# Binder notes: DUF937 domain-containing protein from Sporocytophaga

The surface covered here is a mostly greasy face of the target, formed largely by its helices with a little loop between them, and fringed by polar and charged side chains. The target is a DUF937 domain-containing protein from Sporocytophaga, and the binder is a 65-residue minibinder that lays two helices across that face. Every structure and every change in binding described on this page was computed; nothing was measured in a laboratory.

Target sequence: MIDQILKIAKDNLGPVLQQKEQLNSQQIDKTMEVAGESFNGGLKSMASSGNVNQLLNLFNGKSDPEGKQNFSNSIMKKFVPSLASKLGIDEAKAQSIGNSVVPFLLDKFSTEGGQAKDSGDLLKKFGIGGVGSITEKIGGFFK

Starting binder sequence: SLIMVEIAAKYLKKQLKLMKKYDKVKNDGSLGKKEKERLKGIIAIKMILELIDFEDKMKAEKKKQ

Predicted structure:
Amino acid sequence: MIDQILKIAKDNLGPVLQQKEQLNSQQIDKTMEVAGESFNGGLKSMASSGNVNQLLNLFNGKSDPEGKQNFSNSIMKKFVPSLASKLGIDEAKAQSIGNSVVPFLLDKFSTEGGQAKDSGDLLKKFGIGGVGSITEKIGGFFK
Amino acid sequence: SLIMVEIAAKYLKKQLKLMKKYDKVKNDGSLGKKEKERLKGIIAIKMILELIDFEDKMKAEKKKQ
């Protein structure tokens, strides 16, 4: 799921990042890698902070502006310093890049990942709805 | 690689443990529908986080080859 959203982000934001932020192709690839890592880190941070209901609202497509802002902040907190370090740019530029990338990821996450009807449907969408699906996904890494 | 097999074995063990907890909540006749769905949701999020961690570890190990 996140890999697909990052692919869409690269396709749609790559030209903008190249033109606005003067990033080359390799820097754009690193930006998307950092974005994915920061997205996952934001998810983990919200879950460990006890904001599980806000995460469930985001996955189920329910309106929760406070939860969306908390998630965005959690992602940005990890994204800005990581990107600045990896690209060797200042944090102001990393934040400018993040202001384009993070809202885009959240919008596509709501569109692509939302609409889960219940917890069972959510697990099925991630390919972990049963033992068979879990073992099949593991086996895919060994082919 | 042997390291990838170990990562996968640990992941499978964690997911099976979480699935057992999920099924216990699902089949708990003493829980109301709303509380049951809330508890199942928490376990589902944990399972998703384990999947993400597993994929990150497997991708990182493949890069070393």

Helix 1 of the binder ran along the end of the target. Binder M4, V5 and A8 met target F142, Y11 and L12 met I138, Q15 met I134, and L16 and M19 covered V131. Helix 2 reached further. Binder I42 and I45 sat over a patch made by target V52, L55, L56 and F59, while I48 and L51 lay against F126. F54, E55 and M58 returned to the target's F141. Polar contacts dotted the edge: binder E37 and G41 with target S119, Y22 with G120, and D53 with K44.

Each trial below was built on the best design so far, which at first was the starting design.

## Trial 1: Y11V + M19N + K62W

Once Y11V, M19N and K62W were introduced together, the binder became a much weaker one by prediction, so the starting design stayed in place. Y11 had rested on target I138, M19 had covered G130, V131 and I134, and the K62 side chain had hydrogen-bonded to the backbone of F141. The model could not place the new binder reliably, so its contacts cannot be read. One possible reason is that M19N put a polar side chain where a greasy one had covered V131 and I134.

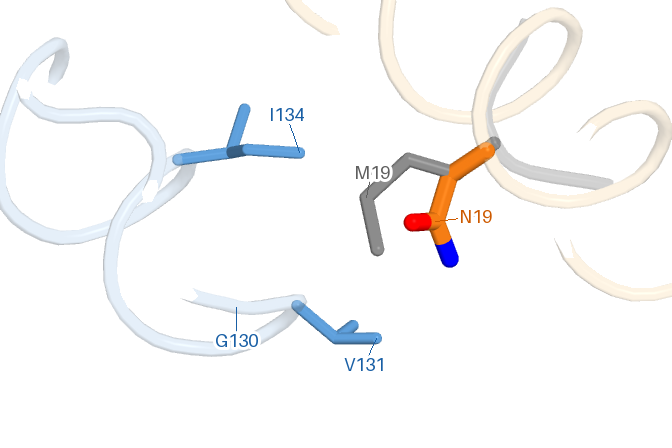
Close-up of M19N at target residues G130, V131 and I134, with the old side chain in gray, the new one in orange and the target's residues in blue. In every panel, a dashed line is a polar contact in that particular model; the description keeps to bonds found in a majority of the models.

## Trial 2: I42E + I45V

The I42E + I45V variant was predicted to associate with the target far less readily than the best design so far, and it was dropped. Both positions are on helix 2, over the target's greasy patch. E42 moved from V52 to L56, and V45 kept L56 and F59 but lost L55. The whole binder also settled differently, and Y22 let go of G120 and L123. The likeliest reason is charge: glutamate gains little beside side chains such as V52 and L56.

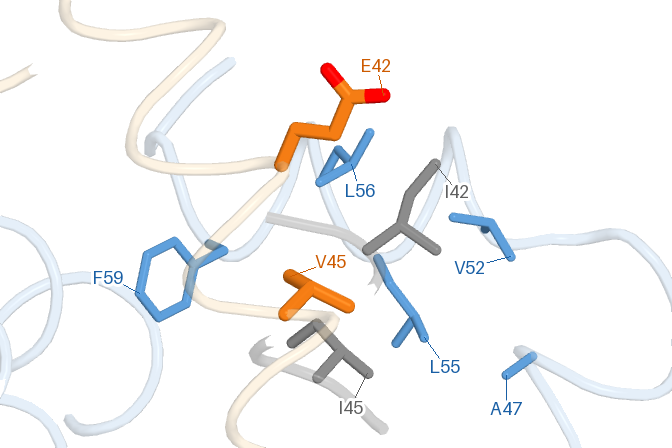
Close-up of I45V and I42E, with target residues A47, V52, L55, L56 and F59.

## Trial 3: R38P + F54L + K62M

With R38P, F54L and K62M on board, engagement with the target was expected to be badly impaired, and the starting design remained the best. All three positions are on helix 2. F54 had lain against target I138 and F141, whereas L54 only grazed I128. M62 lost the hydrogen bond to the backbone of F141, and P38 merely brushed L56. The binder shifted, and V5 and A8 came away from F142. Proline fits poorly inside a helix, which may be part of the cause, but the trial does not separate it from the loss of the aromatic ring at 54.

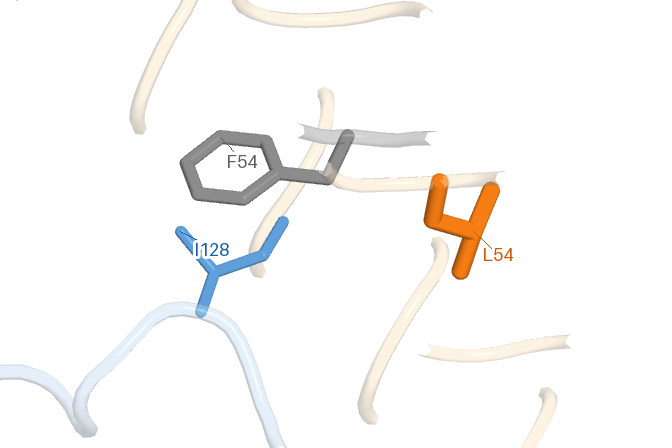
Close-up of F54L near target residue I128, with the old binder laid onto the new pose.

## Trial 4: Q15L + L51N

The interface with Q15L and L51N was predicted to be about equal to that of the best design so far, which was kept. L15, on helix 1, touched I134 and its neighbors only lightly. N51, on helix 2, held on to target I128 but gave up F126 and K137. The binder resettled, with A8 moving from F142 to I138 and L12 from I138 to V131. The new contacts may have made up for the lost ones.

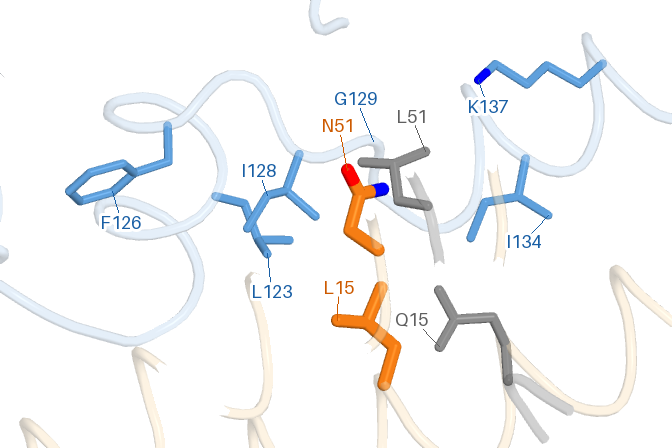
Close-up of L51N and Q15L, with target residues L123, F126, I128, G129, I134 and K137.

## Trial 5: E37H + E55D

For the binder in complex with the target, E37H + E55D was predicted to be an affinity-neutral change, and the starting design was carried on. The E37 side chain had hydrogen-bonded to target S119, at both its backbone and its side chain. H37 lay against N60 instead. D55, one carbon shorter than glutamate, met I128 rather than F141. The binder shifted here too, and the backbone of M19 picked up a hydrogen bond to S119, which may have offset what E37 gave up.

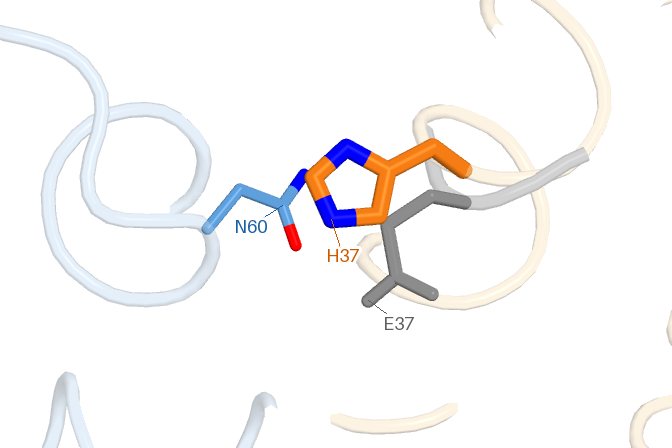
Close-up of E37H near target residue N60, with the old binder laid onto the new pose.

## Trial 6: A8F + G41N + I45Y

Under A8F, G41N and I45Y, predicted affinity for the target dropped sharply, and the trial was set aside. A8 had sat against target F142, the backbone of G41 had hydrogen-bonded to S119, and I45 had filled the space beside L55, L56 and F59. No trustworthy placement came out of the model, so the new contacts are unknown. Size may be the trouble, since A8F and I45Y both put large rings where smaller side chains had fitted.

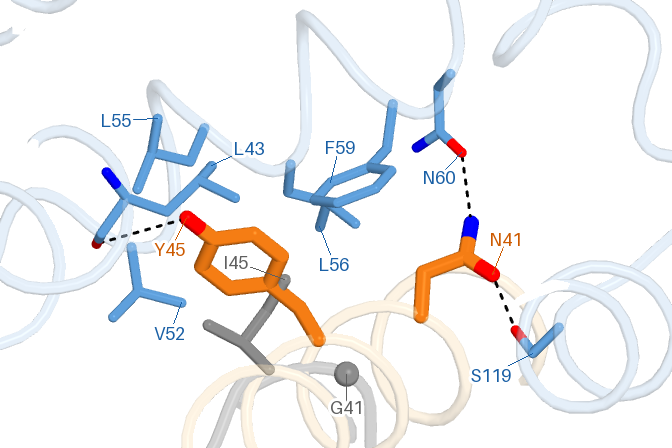
Close-up of I45Y and G41N, with target residues L43, V52, L55, L56, F59, N60 and S119.

## Trial 7: Y22H + G41L

Once Y22H and G41L were introduced, the binder became a tighter one by prediction, and this pair was carried forward as the best design so far. H22, near the end of helix 1, swapped Y22's contacts with L123 and the backbone of G120 for a hydrogen bond to target S119. On helix 2, L41 gave up the backbone hydrogen bond to S119 and lay against L56 and N60. R38 gained a hydrogen bond to N53, while E37 lost its bonds to S119. The added greasy contact from L41 probably helped, though the trial does not separate it from Y22H.

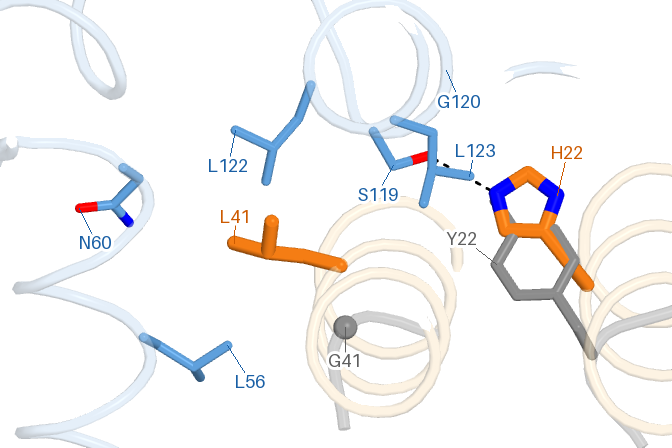
Close-up of G41L and Y22H, with target residues L56, N60, S119, G120, L122 and L123.

## Trial 8: A8Y + I48V

The A8Y + I48V variant was predicted to associate with the target far less readily than the best design so far, so Y22H + G41L stayed in place. Y8 left F142 and only skimmed I138. Further along helix 1, Y11, Q15 and L16 lost I138, I134 and V131. On helix 2, the slightly smaller V48 kept target L122 and F126 but lost F59. Tyrosine is much bulkier than alanine, which may be why helix 1 lost so much of its hold.

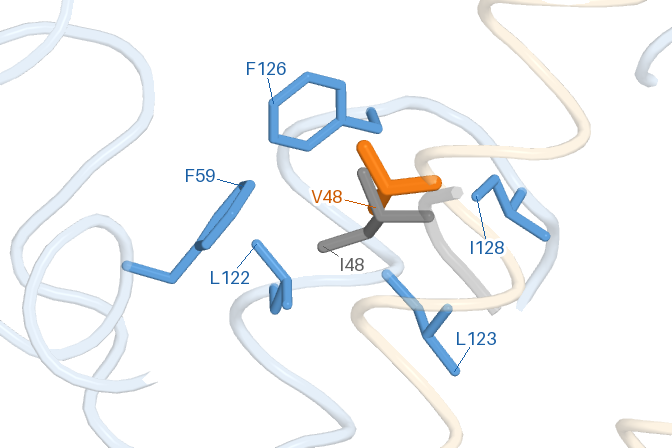
Close-up of I48V, with target residues F59, L122, L123, F126 and I128.

## Trial 9: M4F + E55V + M58A

With M4F, E55V and M58A in place, engagement with the target was expected to be severely impaired, and the best design so far was unchanged. F4 still met target F142, and V55 still met F141. A58 kept F141 but no longer reached F142, as its side chain is far shorter than methionine's. That lost coverage is a plausible contributor, but the mutations were not tested apart.

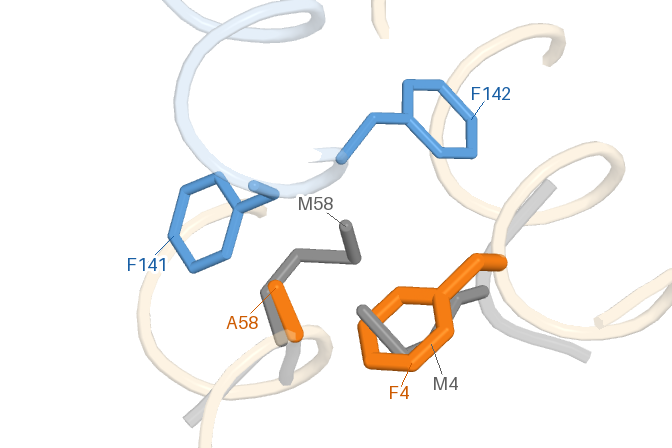
Close-up of M4F and M58A, with target residues F141 and F142.

## Trial 10: M4V + K40Q + I45L

The interface carrying M4V, K40Q and I45L was predicted to be worse than that of the best design so far, and it was not adopted. V4 stayed on target F142, and Q40 touched S119 as lightly as K40 had. L45 held L55 and F59 but lost L56. Nearby, R38 also lost L56 and L41 lost N60. The looser hold around L56 may account for the result.

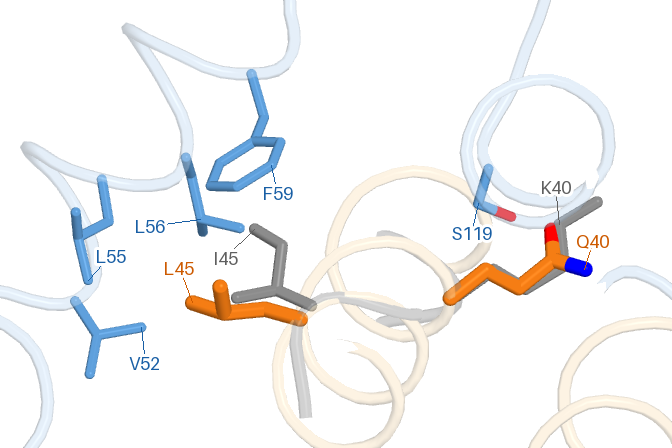
Close-up of I45L and K40Q, with target residues V52, L55, L56, F59 and S119.

## Trial 11: M4I + I48V + E55K

For the binder in complex with the target, M4I + I48V + E55K was predicted to be a strongly affinity-reducing change, and Y22H + G41L was retained. I4 kept its place on target F142. V48 again lost F59 while holding L122 and F126. K55 had no lasting contact where E55 had met F141, and F54 and M58 nearby lost F141 and F142 respectively. A lysine charge near those phenylalanines may have been a poor match.

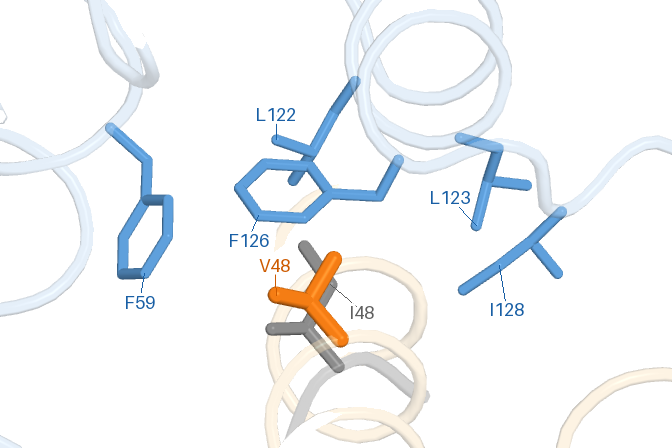
Close-up of I48V, with target residues F59, L122, L123, F126 and I128.

## Trial 12: A8Y + L12A

Under A8Y and L12A, predicted affinity for the target fell steeply, and the best design so far did not change. Both positions are on helix 1. Y8 turned from F142 to target I134 and I138, while A12, too small to replace leucine, only grazed I134. V5, Y11 and L16 lost F142, I138 and V131. The bulk added at 8 and removed at 12 may both have mattered.

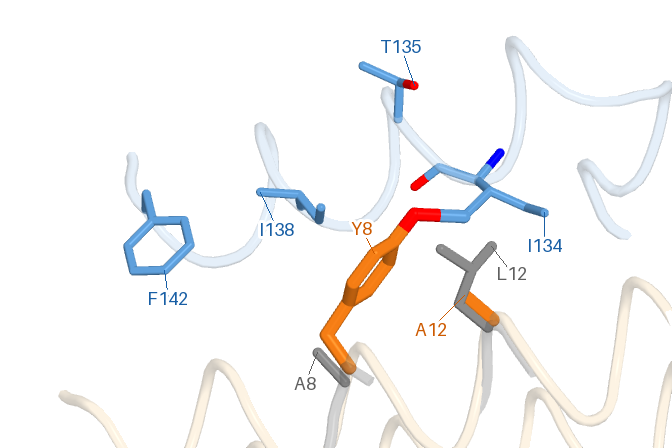
Close-up of A8Y and L12A, with target residues I134, T135, I138 and F142.

## Trial 13: L16I + H22Y

Once L16I and H22Y were introduced, the binder became neither tighter nor weaker by prediction, and the best design so far was kept. I16 lost its hold on target V131. Y22 regained L123 and the hydrogen bond to the backbone of G120, in place of H22's bond to S119. Those recovered contacts may have balanced the loss at 16.

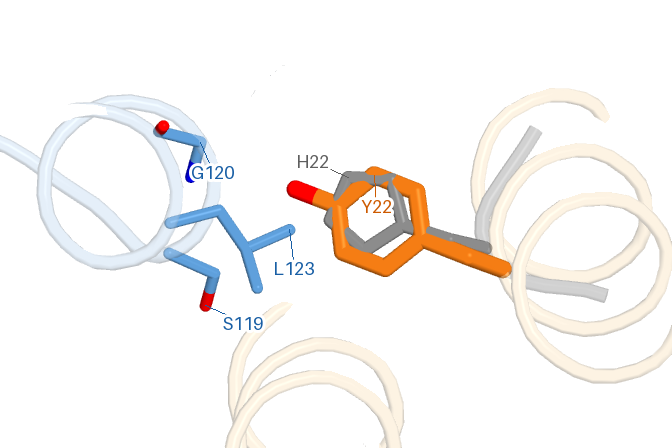
Close-up of H22Y, with target residues S119, G120 and L123.

## Trial 14: E37S + K40M + I45V

The E37S + K40M + I45V variant was predicted to associate with the target more readily than the best design so far, and it was carried forward in its place. V45 kept L55, L56 and F59 despite being smaller. S37, like E37 just before it, made no lasting contact, and M40 still only brushed target S119. The contacts therefore do not explain the gain, and none of the three mutations can be singled out.

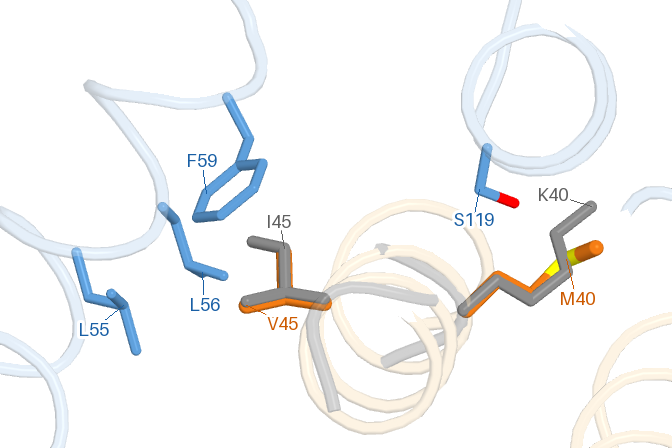
Close-up of I45V and K40M, with target residues L55, L56, F59 and S119.

## Trial 15: I42L + L49I + I52V

With I42L, L49I and I52V, engagement with the target was expected to be preserved, and the trial 14 design remained the best. L42 stayed on target L56, I49 on L43 and A47, and V52 on N40, with K44 added. These are swaps among greasy side chains of similar size, which fits the lack of change.

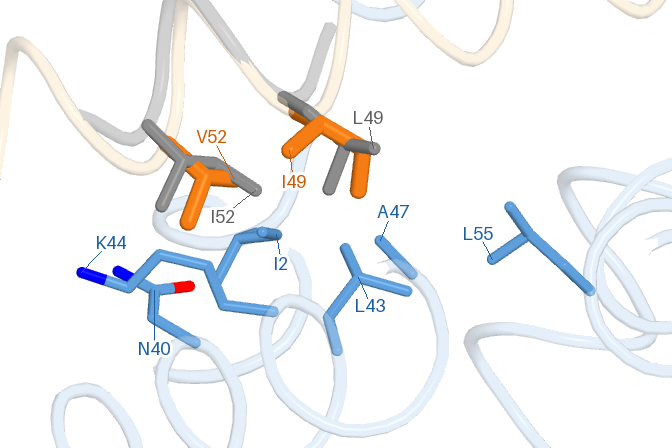
Close-up of I52V and L49I, with target residues I2, N40, L43, K44, A47 and L55.

## Trial 16: L12I + D56E + M58Q

The interface with L12I, D56E and M58Q was predicted to be far worse than that of the best design so far, which stayed as it was. I12 kept target I138. E56 traded the salt bridge with K44 for a hydrogen bond to N40, and Q58 kept F141 but lost F142. Glutamine's polarity may suit the greasy ground around F141 and F142 less well than methionine did.

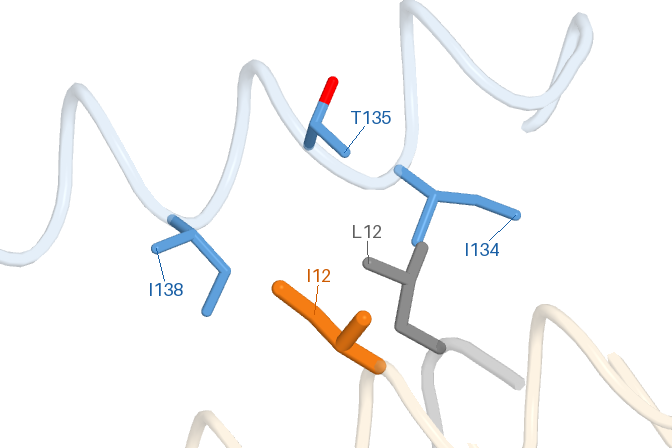
Close-up of L12I, with target residues I134, T135 and I138.

## Trial 17: A8S + L51I

For the binder in complex with the target, A8S + L51I was predicted to be a strongly affinity-reducing change, and it was left out. S8 moved from F142 to target I138, and L12 lost I138. I51 kept I128 and K137 but not F126. Serine is nearly as small as alanine but polar, which may count against it here.

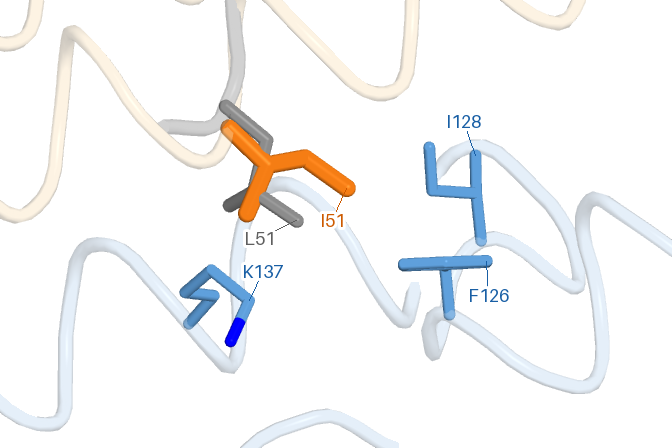
Close-up of L51I, with target residues F126, I128 and K137.

## Trial 18: I3E + V5T + Y11F

Under I3E, V5T and Y11F, predicted affinity for the target held steady, and the trial 14 design was kept. Position 3 had no lasting contact before or after. T5 met F142 more lightly than V5 had. F11 stayed on target I138, so the aromatic ring probably matters more there than the hydroxyl.

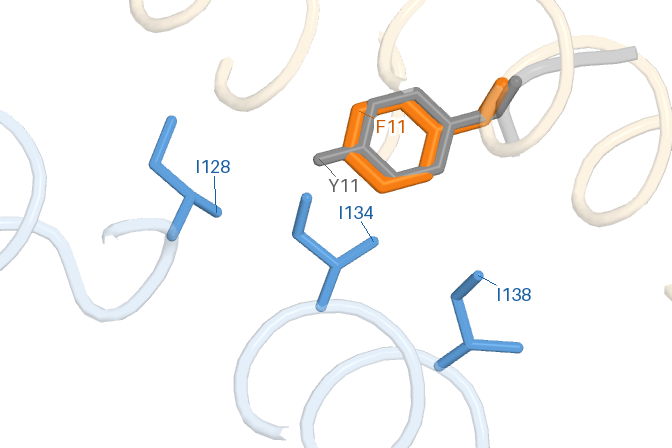
Close-up of Y11F, with target residues I128, I134 and I138.

## The best design

The best design overall was that of trial 14, which carries Y22H, E37S, K40M, G41L and I45V relative to the start. It was predicted to bind far better than the starting design.

Final binder sequence: SLIMVEIAAKYLKKQLKLMKKHDKVKNDGSLGKKEKSRLMLIIAVKMILELIDFEDKMKAEKKKQ

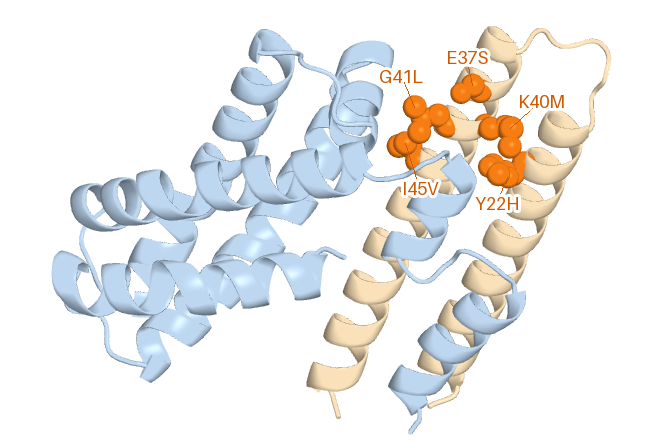
The whole final complex, with the target in pale blue, the binder in pale orange and the side chains that differ from the start as orange spheres.

## What this target wants from a binder

The predictions favor a greasy binder face. On helix 1, position 8 is best left as alanine: phenylalanine, tyrosine and serine there all came with large predicted losses, though always beside other mutations. Position 11 accepted phenylalanine in place of tyrosine, while valine appeared only in a failed group. Methionine at 4 is the cautious choice, since phenylalanine, valine and isoleucine all came in weaker combinations, even though each still met target F142.

On helix 2, positions 42 and 45 face the target's L55, L56 and F59 patch. Leucine was tolerated at 42, and valine at 45 was part of the best design, whereas glutamate at 42 and tyrosine at 45 belonged to much weaker variants. Leucine at 41 came with a gain. Methionine at 58 looks worth keeping for its reach to F142, as both alanine and glutamine lost that contact in much weaker variants.

The polar edge appears more forgiving. Position 22 worked as tyrosine or histidine, and the hydrogen bonds from E37 to target S119 proved dispensable. What to avoid, with the doubt that grouped mutations leave, is bulk or polarity at 8, charge at 42, and short or polar side chains at 58.